Side-chain changes in a minibinder against a bacterial SnoaL-like protein

The surface covered by the starting binder, on a bacterial SnoaL-like domain-containing protein, took in a short helix, the glycine-rich loop after it, neighboring strands and a charged stretch near the C-terminus. All structures and effects described here were predicted, and none rests on a binding measurement.

Target sequence: MDELQALIERQRIVDLITELFVSTDRRDWPAVIGCFTPKVQFDMSSLGGAPPAEVAATEIVAGWERGLAPLAAVHHQAGNFQVRLRGDEADVHCYAIASHYLPNPTGRNTRVFVGSYDLGLRAEAGRWRIHAFRFNAKYVEGNLELEKAAAGS

Starting binder, 66 residues: DDDDDDRLRVFANRLPTDDPDRSYYGVSVWPADADSPPPFFDFTIIPEDDLPPFVRRAIERAARRR

In silico complex, binder last:
Amino acid sequence: MDELQALIERQRIVDLITELFVSTDRRDWPAVIGCFTPKVQFDMSSLGGAPPAEVAATEIVAGWERGLAPLAAVHHQAGNFQVRLRGDEADVHCYAIASHYLPNPTGRNTRVFVGSYDLGLRAEAGRWRIHAFRFNAKYVEGNLELEKAAAGS
Amino acid sequence: DDDDDDRLRVFANRLPTDDPDRSYYGVSVWPADADSPPPFFDFTIIPEDDLPPFVRRAIERAARRR
């Protein structure tokens, strides 16, 4: 792979990760599923999720659809991309801030997750797909009980 | 109740938060007899004071092992 093609593939990889987060925020679940290989090494244990395991992309996304459904808005911002390209495989480390917004009677309407992702990607038929997905939580701030606060009494 | 401790698997991590007065956990629960991890990723953020007893016992058991 020449240097120009490597630059193009790096941009395509960043574009895929951007599509993942933008599509999640838009609740475009078919587009989110399309960002993954059919089965994914999945690790959200840093936030209390199950231990790392291979999980179907459809099941990952069904869980996100359920978990994010109550929120009025979700916003993912990713940056600080470090891409290691190895032919048709890539490893990416990036920073992310995810803000959850849900108006509620307390007036404390946001919950913010701060951390990083470690992503494994593979090129298939000219398109990059995520086959390994890990979130590394650094801290969470704001109203951690948004849904309970909105349910109210 | 503690009757369900052996039938349920609990994963919990204490979350780093900006609240100096309360501790929070991310918590996932599924059947202990599952041959593989369940496919769900929903964790619930629960303040330490509100932990269900079976979750609290699981956290305490894990802490004693370490």

At the outset, the binder's second strand formed backbone hydrogen bonds from Ser28 to target Gly48, and a binder loop did likewise from Pro16 to target Val140. Each candidate was made from, and compared with, the best design so far, called the template.

The first candidate, p.Asn13Gln, gave a predicted gain and became the template. In the binder's first strand, asparagine had hydrogen-bonded to the backbone of target Ser45, whereas the longer glutamine lay against target Ser46. Binder Pro38 also reached target Ala50, while Pro39 left target Glu59. This exchange did not clearly explain the gain.

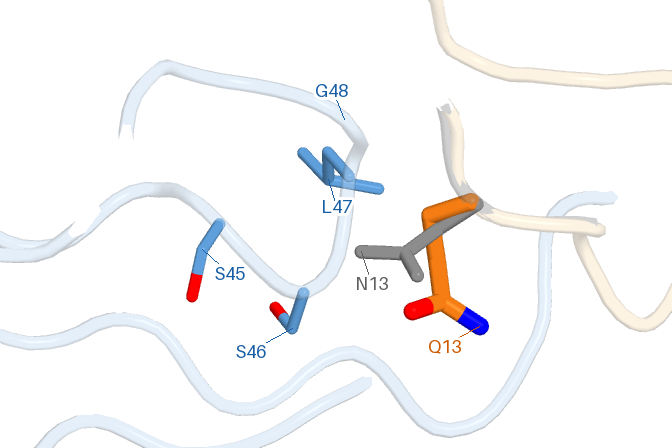
Close-up of p.Asn13Gln by target Ser45 to Gly48, with the old side chain gray, the new one orange and the target's residues blue. Here and below, any dashes link polar atoms that lie close in one sampled model; the discussion ignores those that don't recur across predictions.

The loop changes p.Pro16Arg/p.Phe40Pro were predicted to improve binding, and both were kept. Arg16 preserved the backbone bond to target Val140 and the contact with Tyr139, adding a hydrogen bond to the backbone of Lys138. Pro40 settled against target Phe42 and Val55, where phenylalanine had made no lasting contact. Either change could have contributed.

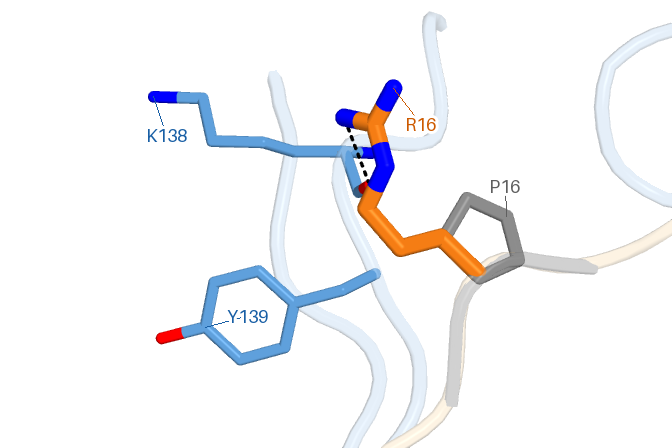
The change p.Pro16Arg beside target Lys138 and Tyr139.

With p.Asp18Tyr/p.Pro37Trp/p.Pro40Ile came a predicted loss, so the template stood. Tyr18 removed a negative charge near target Glu141 and made a backbone hydrogen bond to it, but gave up aspartate's bond to target Gly142. Neither Trp37 nor Ile40 engaged the target steadily, and the binder shifted. Any relief of charge repulsion was apparently outweighed.

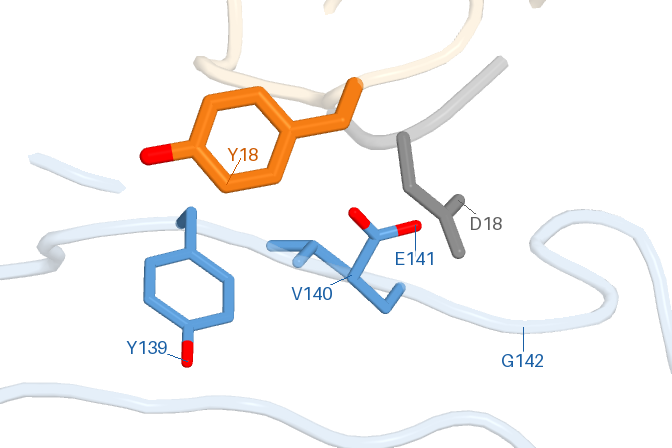
The change p.Asp18Tyr with target Tyr139 to Gly142.

The candidate p.Phe11Ala/p.Pro38Ala/p.Phe41Ala was predicted to bind better and replaced the template. Phe11 had covered target Ser45, Gly48, Gly49 and Pro51, while alanine only grazed that loop. Ala38 made no steady contact, Ala41 moved from target Gly63 to Phe42 and Ile60, and binder Trp30 met target Pro51. Less bulk may have let the binder seat better, although no single alanine could be credited.

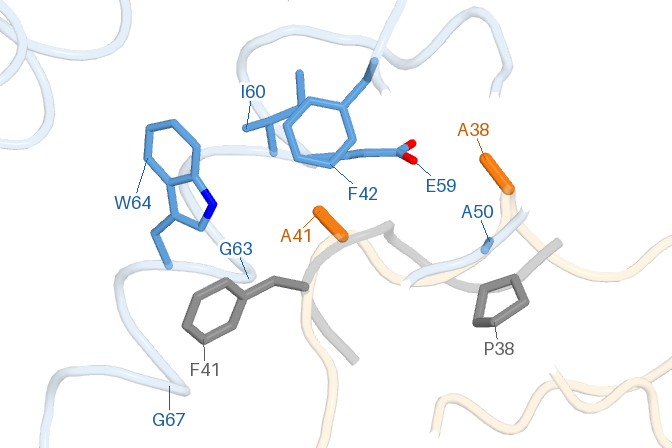
The changes p.Phe41Ala and p.Pro38Ala near target Phe42, Ala50, Ile60 and Gly63.

For p.Ala38Asp/p.Pro39Ile, predicted binding was essentially unchanged, and neither change was kept. Binder position 38 remained out of steady contact, and Ile39 merely brushed target Ala50, against which proline had rested.

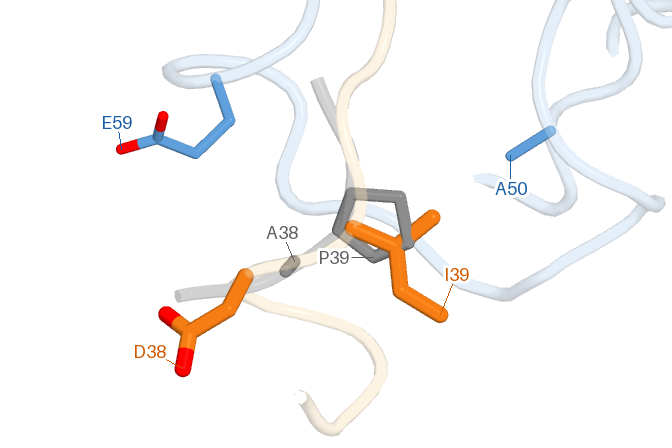
The changes p.Pro39Ile and p.Ala38Asp with target Ala50 and Glu59.

A large predicted loss followed p.Ala11Leu/p.Tyr24Leu/p.Gly26Trp, which was discarded. The binder could no longer be placed reliably. In the template, Tyr24 had rested on target Leu144 and Glu145, and Ala11 and Gly26 had sat lightly against the region around target Gly48. Crowding there was plausible, as was a cost from losing the tyrosine ring.

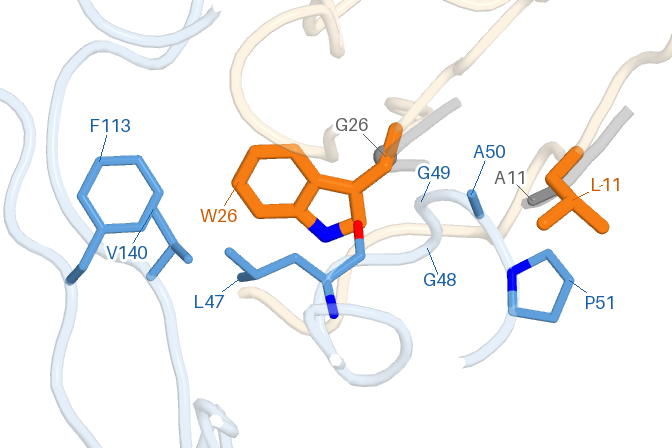
The changes p.Ala11Leu and p.Gly26Trp by target Leu47 to Pro51.

The pair p.Gly26Asn/p.Ala41Met was likewise expected to hurt badly and was dropped. No dependable binding arrangement emerged. Both changes enlarged small residues facing the target, Gly26 by target Leu47 and Gly48 and Ala41 by target Phe42 and Ile60, so either might have obstructed the fit.

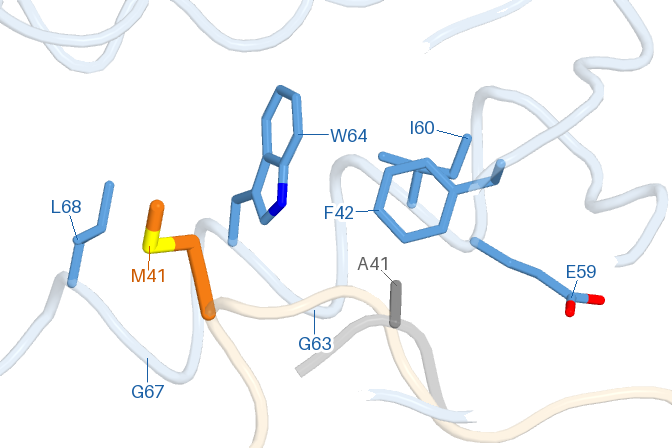
The change p.Ala41Met, laid onto the template's pose, near target Phe42, Ile60 and Trp64.

The change p.Leu8Phe made no appreciable predicted difference and was not adopted. Neither side chain at this first-strand position made lasting contact with the target.

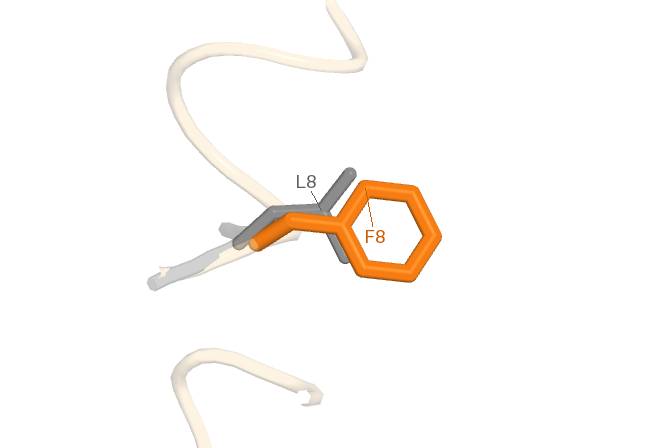
The change p.Leu8Phe, with no target residue near enough to be drawn.

Predicted binding also stayed level with p.Phe43Pro, leaving the template in place. In the binder's third strand, phenylalanine had leaned on target Leu47, and proline touched both Leu47 and Gly48. A salt bridge from binder Asp42 to target Arg66 disappeared without evident net cost.

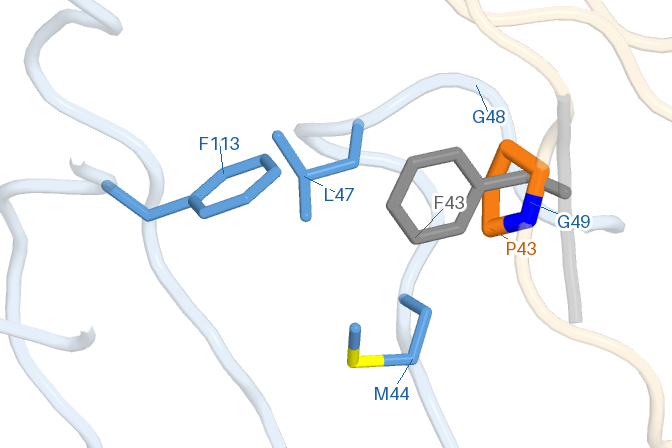
The change p.Phe43Pro among target Met44, Leu47, Gly48 and Phe113.

At the same position, p.Phe43Leu was expected neither to help nor to hurt, and was set aside. Leucine too met target Leu47 and Gly48, suggesting that quite different nonpolar shapes could supply this contact.

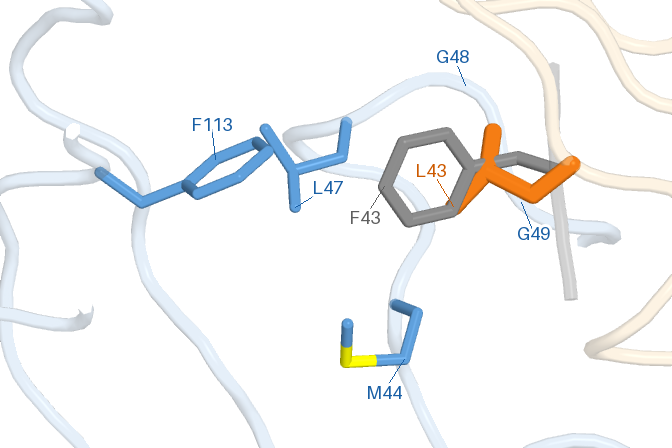
The change p.Phe43Leu among target Met44, Leu47, Gly48 and Phe113.

The reversion p.Arg16Pro was predicted to impair binding, so arginine stayed. Proline retained the backbone bond to target Val140 and lay against Lys138 and Tyr139, but binder Asp18 lost its hydrogen bond to target Gly142. This isolated a benefit of arginine, perhaps because proline's rigid ring restricted how the loop followed the target.

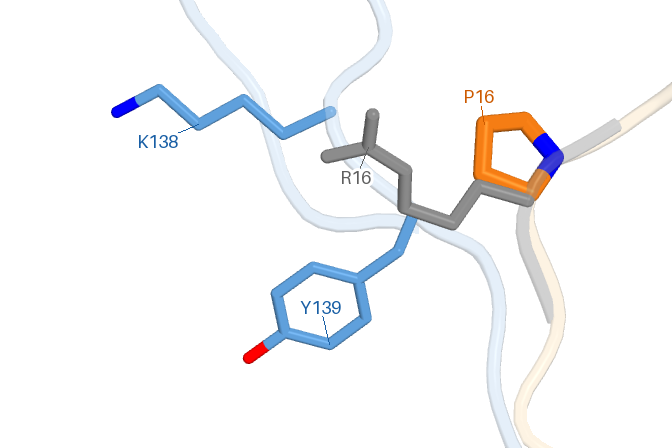
The change p.Arg16Pro beside target Lys138 and Tyr139.

The changes p.Pro39Phe/p.Phe43Trp produced a predicted gain and were carried forward. Where proline had touched only target Ala50, Phe39 nestled among target Phe42, Met44, Leu47 and Gly49, and its backbone hydrogen-bonded to Trp64. Trp43, whose ring NH can donate a hydrogen bond, bonded to the backbone of target Leu47 and extended its contacts to Gly48 and Phe113. Binder Pro40 now met target Trp64 and Gly67, and Ala41 met Arg66, although the Asp42 salt bridge and some contacts with the glycine-rich loop were lost. Fuller burial of this hydrophobic patch probably drove the gain, but the two rings' shares were not separated.

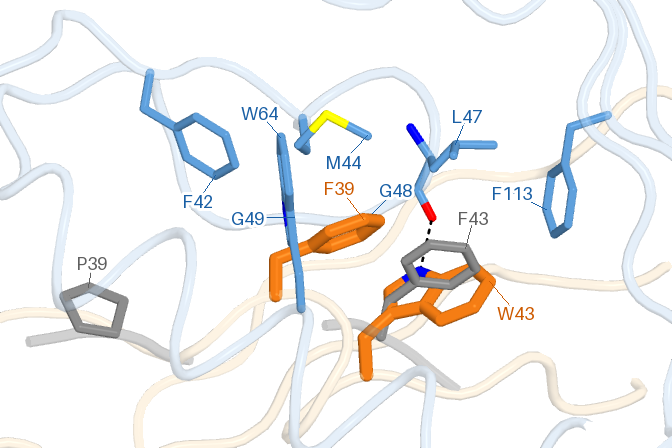
The changes p.Pro39Phe and p.Phe43Trp, with the old binder laid onto the new pose, among target Phe42, Met44, Leu47, Trp64 and Phe113.

The candidate p.Tyr24Phe/p.Gly26Glu/p.Phe39Met was predicted to bind far worse and was rejected. Its position on the target became uncertain. It had removed the hydroxyl of Tyr24, put a charged side chain beside target Leu47 and Gly48, and replaced the newly seated ring at position 39, and these effects could not be disentangled.

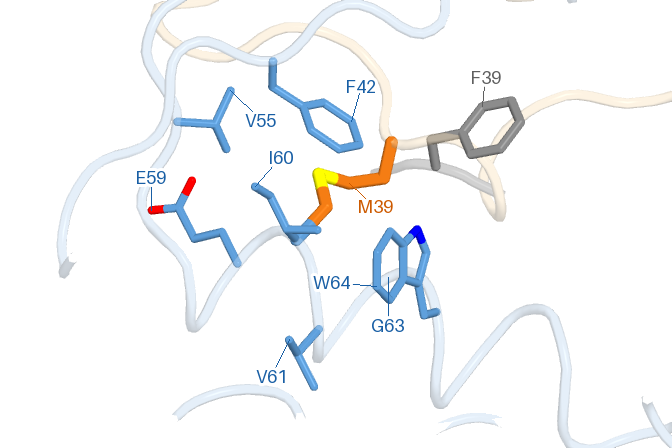
The change p.Phe39Met near target Phe42, Val55, Ile60 and Trp64.

For p.Val27Ile/p.Phe39Met the result was a predicted loss, and the template was retained. Ile27 skimmed target Leu47 and Gly48 just as valine had. Met39, however, left the hydrophobic patch and only grazed target Glu59, while binder Pro40 parted from target Trp64 and Gly67. The missing ring seemed the likelier cause.

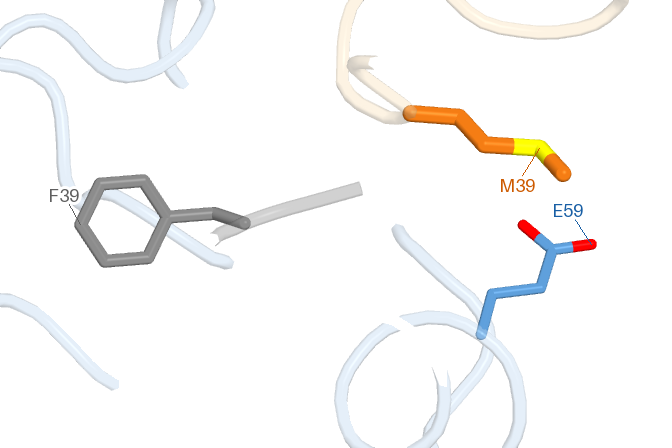
The change p.Phe39Met by target Glu59, with the old binder laid onto the new pose.

On its own, p.Gly26Leu was predicted to impair binding severely and was not kept. No reliable complex was obtained. Glycine had lain just against target Leu47 and Gly48, near the backbone pairing made by binder Ser28. Since every candidate replacing it fared similarly, this spot probably had no room for a sizeable side chain, whatever its polarity.

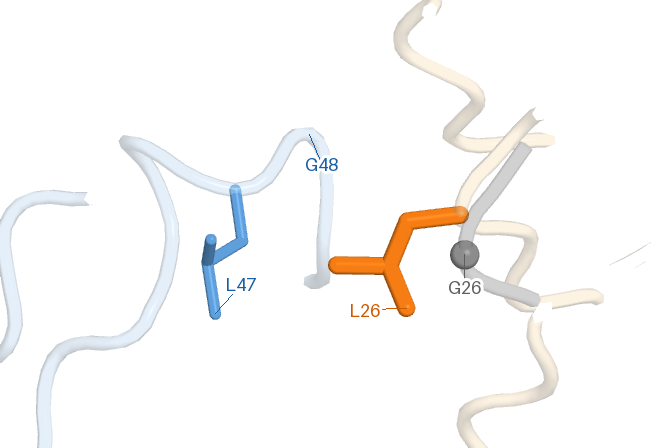
The change p.Gly26Leu against target Leu47 and Gly48.

The combination p.Val27Ile/p.Ser28Tyr/p.Phe39Leu brought a large predicted loss and was abandoned. The binder again lacked a trustworthy placement. Tyrosine replaced a small serine that had hydrogen-bonded closely to target Gly48, and leucine offered the hydrophobic patch less surface than phenylalanine. Either could have been responsible, whereas Ile27 had earlier been compatible with a defined complex.

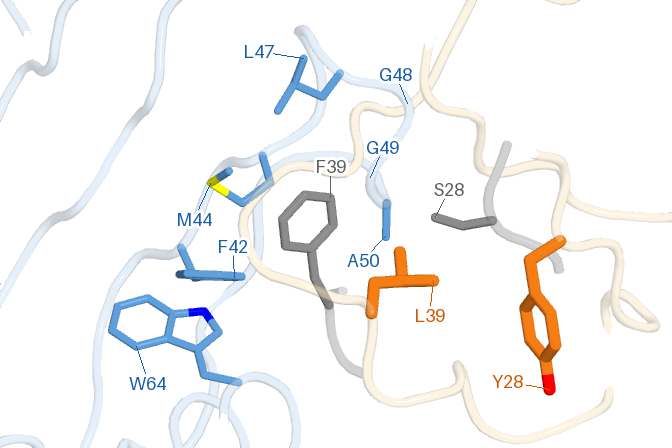
The changes p.Phe39Leu and p.Ser28Tyr, laid onto the template's pose, by target Phe42, Met44, Leu47, Gly48 and Trp64.

The pair p.Leu15Met/p.Phe39Asn was expected to hurt greatly, and the template remained. Leu15 had rested firmly on target Leu47, but methionine only brushed Leu47, Phe113, Val140 and Leu144. Polar Asn39 left the hydrophobic patch to hydrogen-bond with the backbone of target Glu59, and binder Pro40 and Ala41 lost target Trp64, Gly67 and Arg66. Contacts regained elsewhere apparently did not compensate.

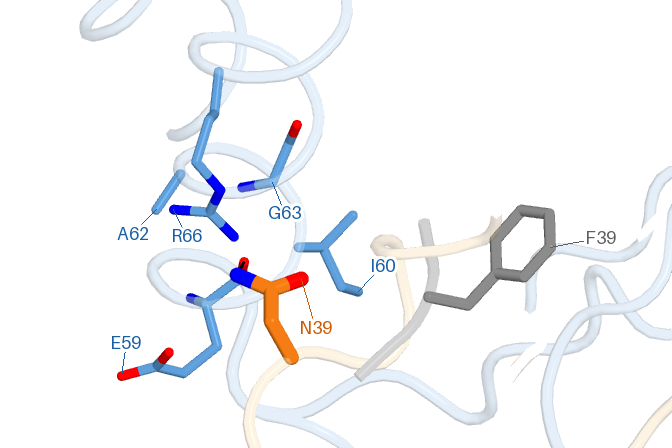
The change p.Phe39Asn near target Glu59, Ile60, Gly63 and Arg66, with the old binder laid onto the new pose.

The best design overall therefore carried p.Phe11Ala/p.Asn13Gln/p.Pro16Arg/p.Pro38Ala/p.Pro39Phe/p.Phe40Pro/p.Phe41Ala/p.Phe43Trp. It was predicted to bind far better than the starting binder, with a confidently modelled interface.

Final binder: DDDDDDRLRVAAQRLRTDDPDRSYYGVSVWPADADSPAFPADWTIIPEDDLPPFVRRAIERAARRR

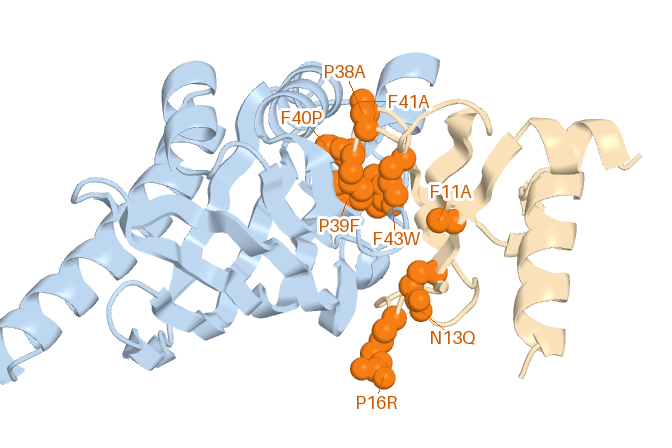
The whole final complex, with the target pale blue, the binder pale orange and side chains differing from the start as orange spheres.

Taken together, the predictions favored a binder that covered the target's hydrophobic patch of Phe42, Met44, Leu47 and Phe113 with aromatic rings, Phe39 and Trp43 as a pair, supported by nonpolar Leu15 and Ile45. Compact Pro40 and Ala41 suited the target helix spanning Gly63 to Leu68, and Gln13 suited target Ser46. Backbone hydrogen bonds ran from Ser28 to target Gly48 and from position 16, where arginine was preferred to proline, to target Val140. Along the charged stretch, the favored design retained Asp18 bonded to target Gly142, Tyr24 against Leu144 and Glu145, and salt bridges from Arg22 to target Glu145 and from Asp50 to target Lys148. The predictions argued most clearly against replacing Gly26. Less directly, since the changes came in combination, they disfavored bulk at binder positions 11, 28 and 41 and the exchange of Phe39 for a smaller or polar residue.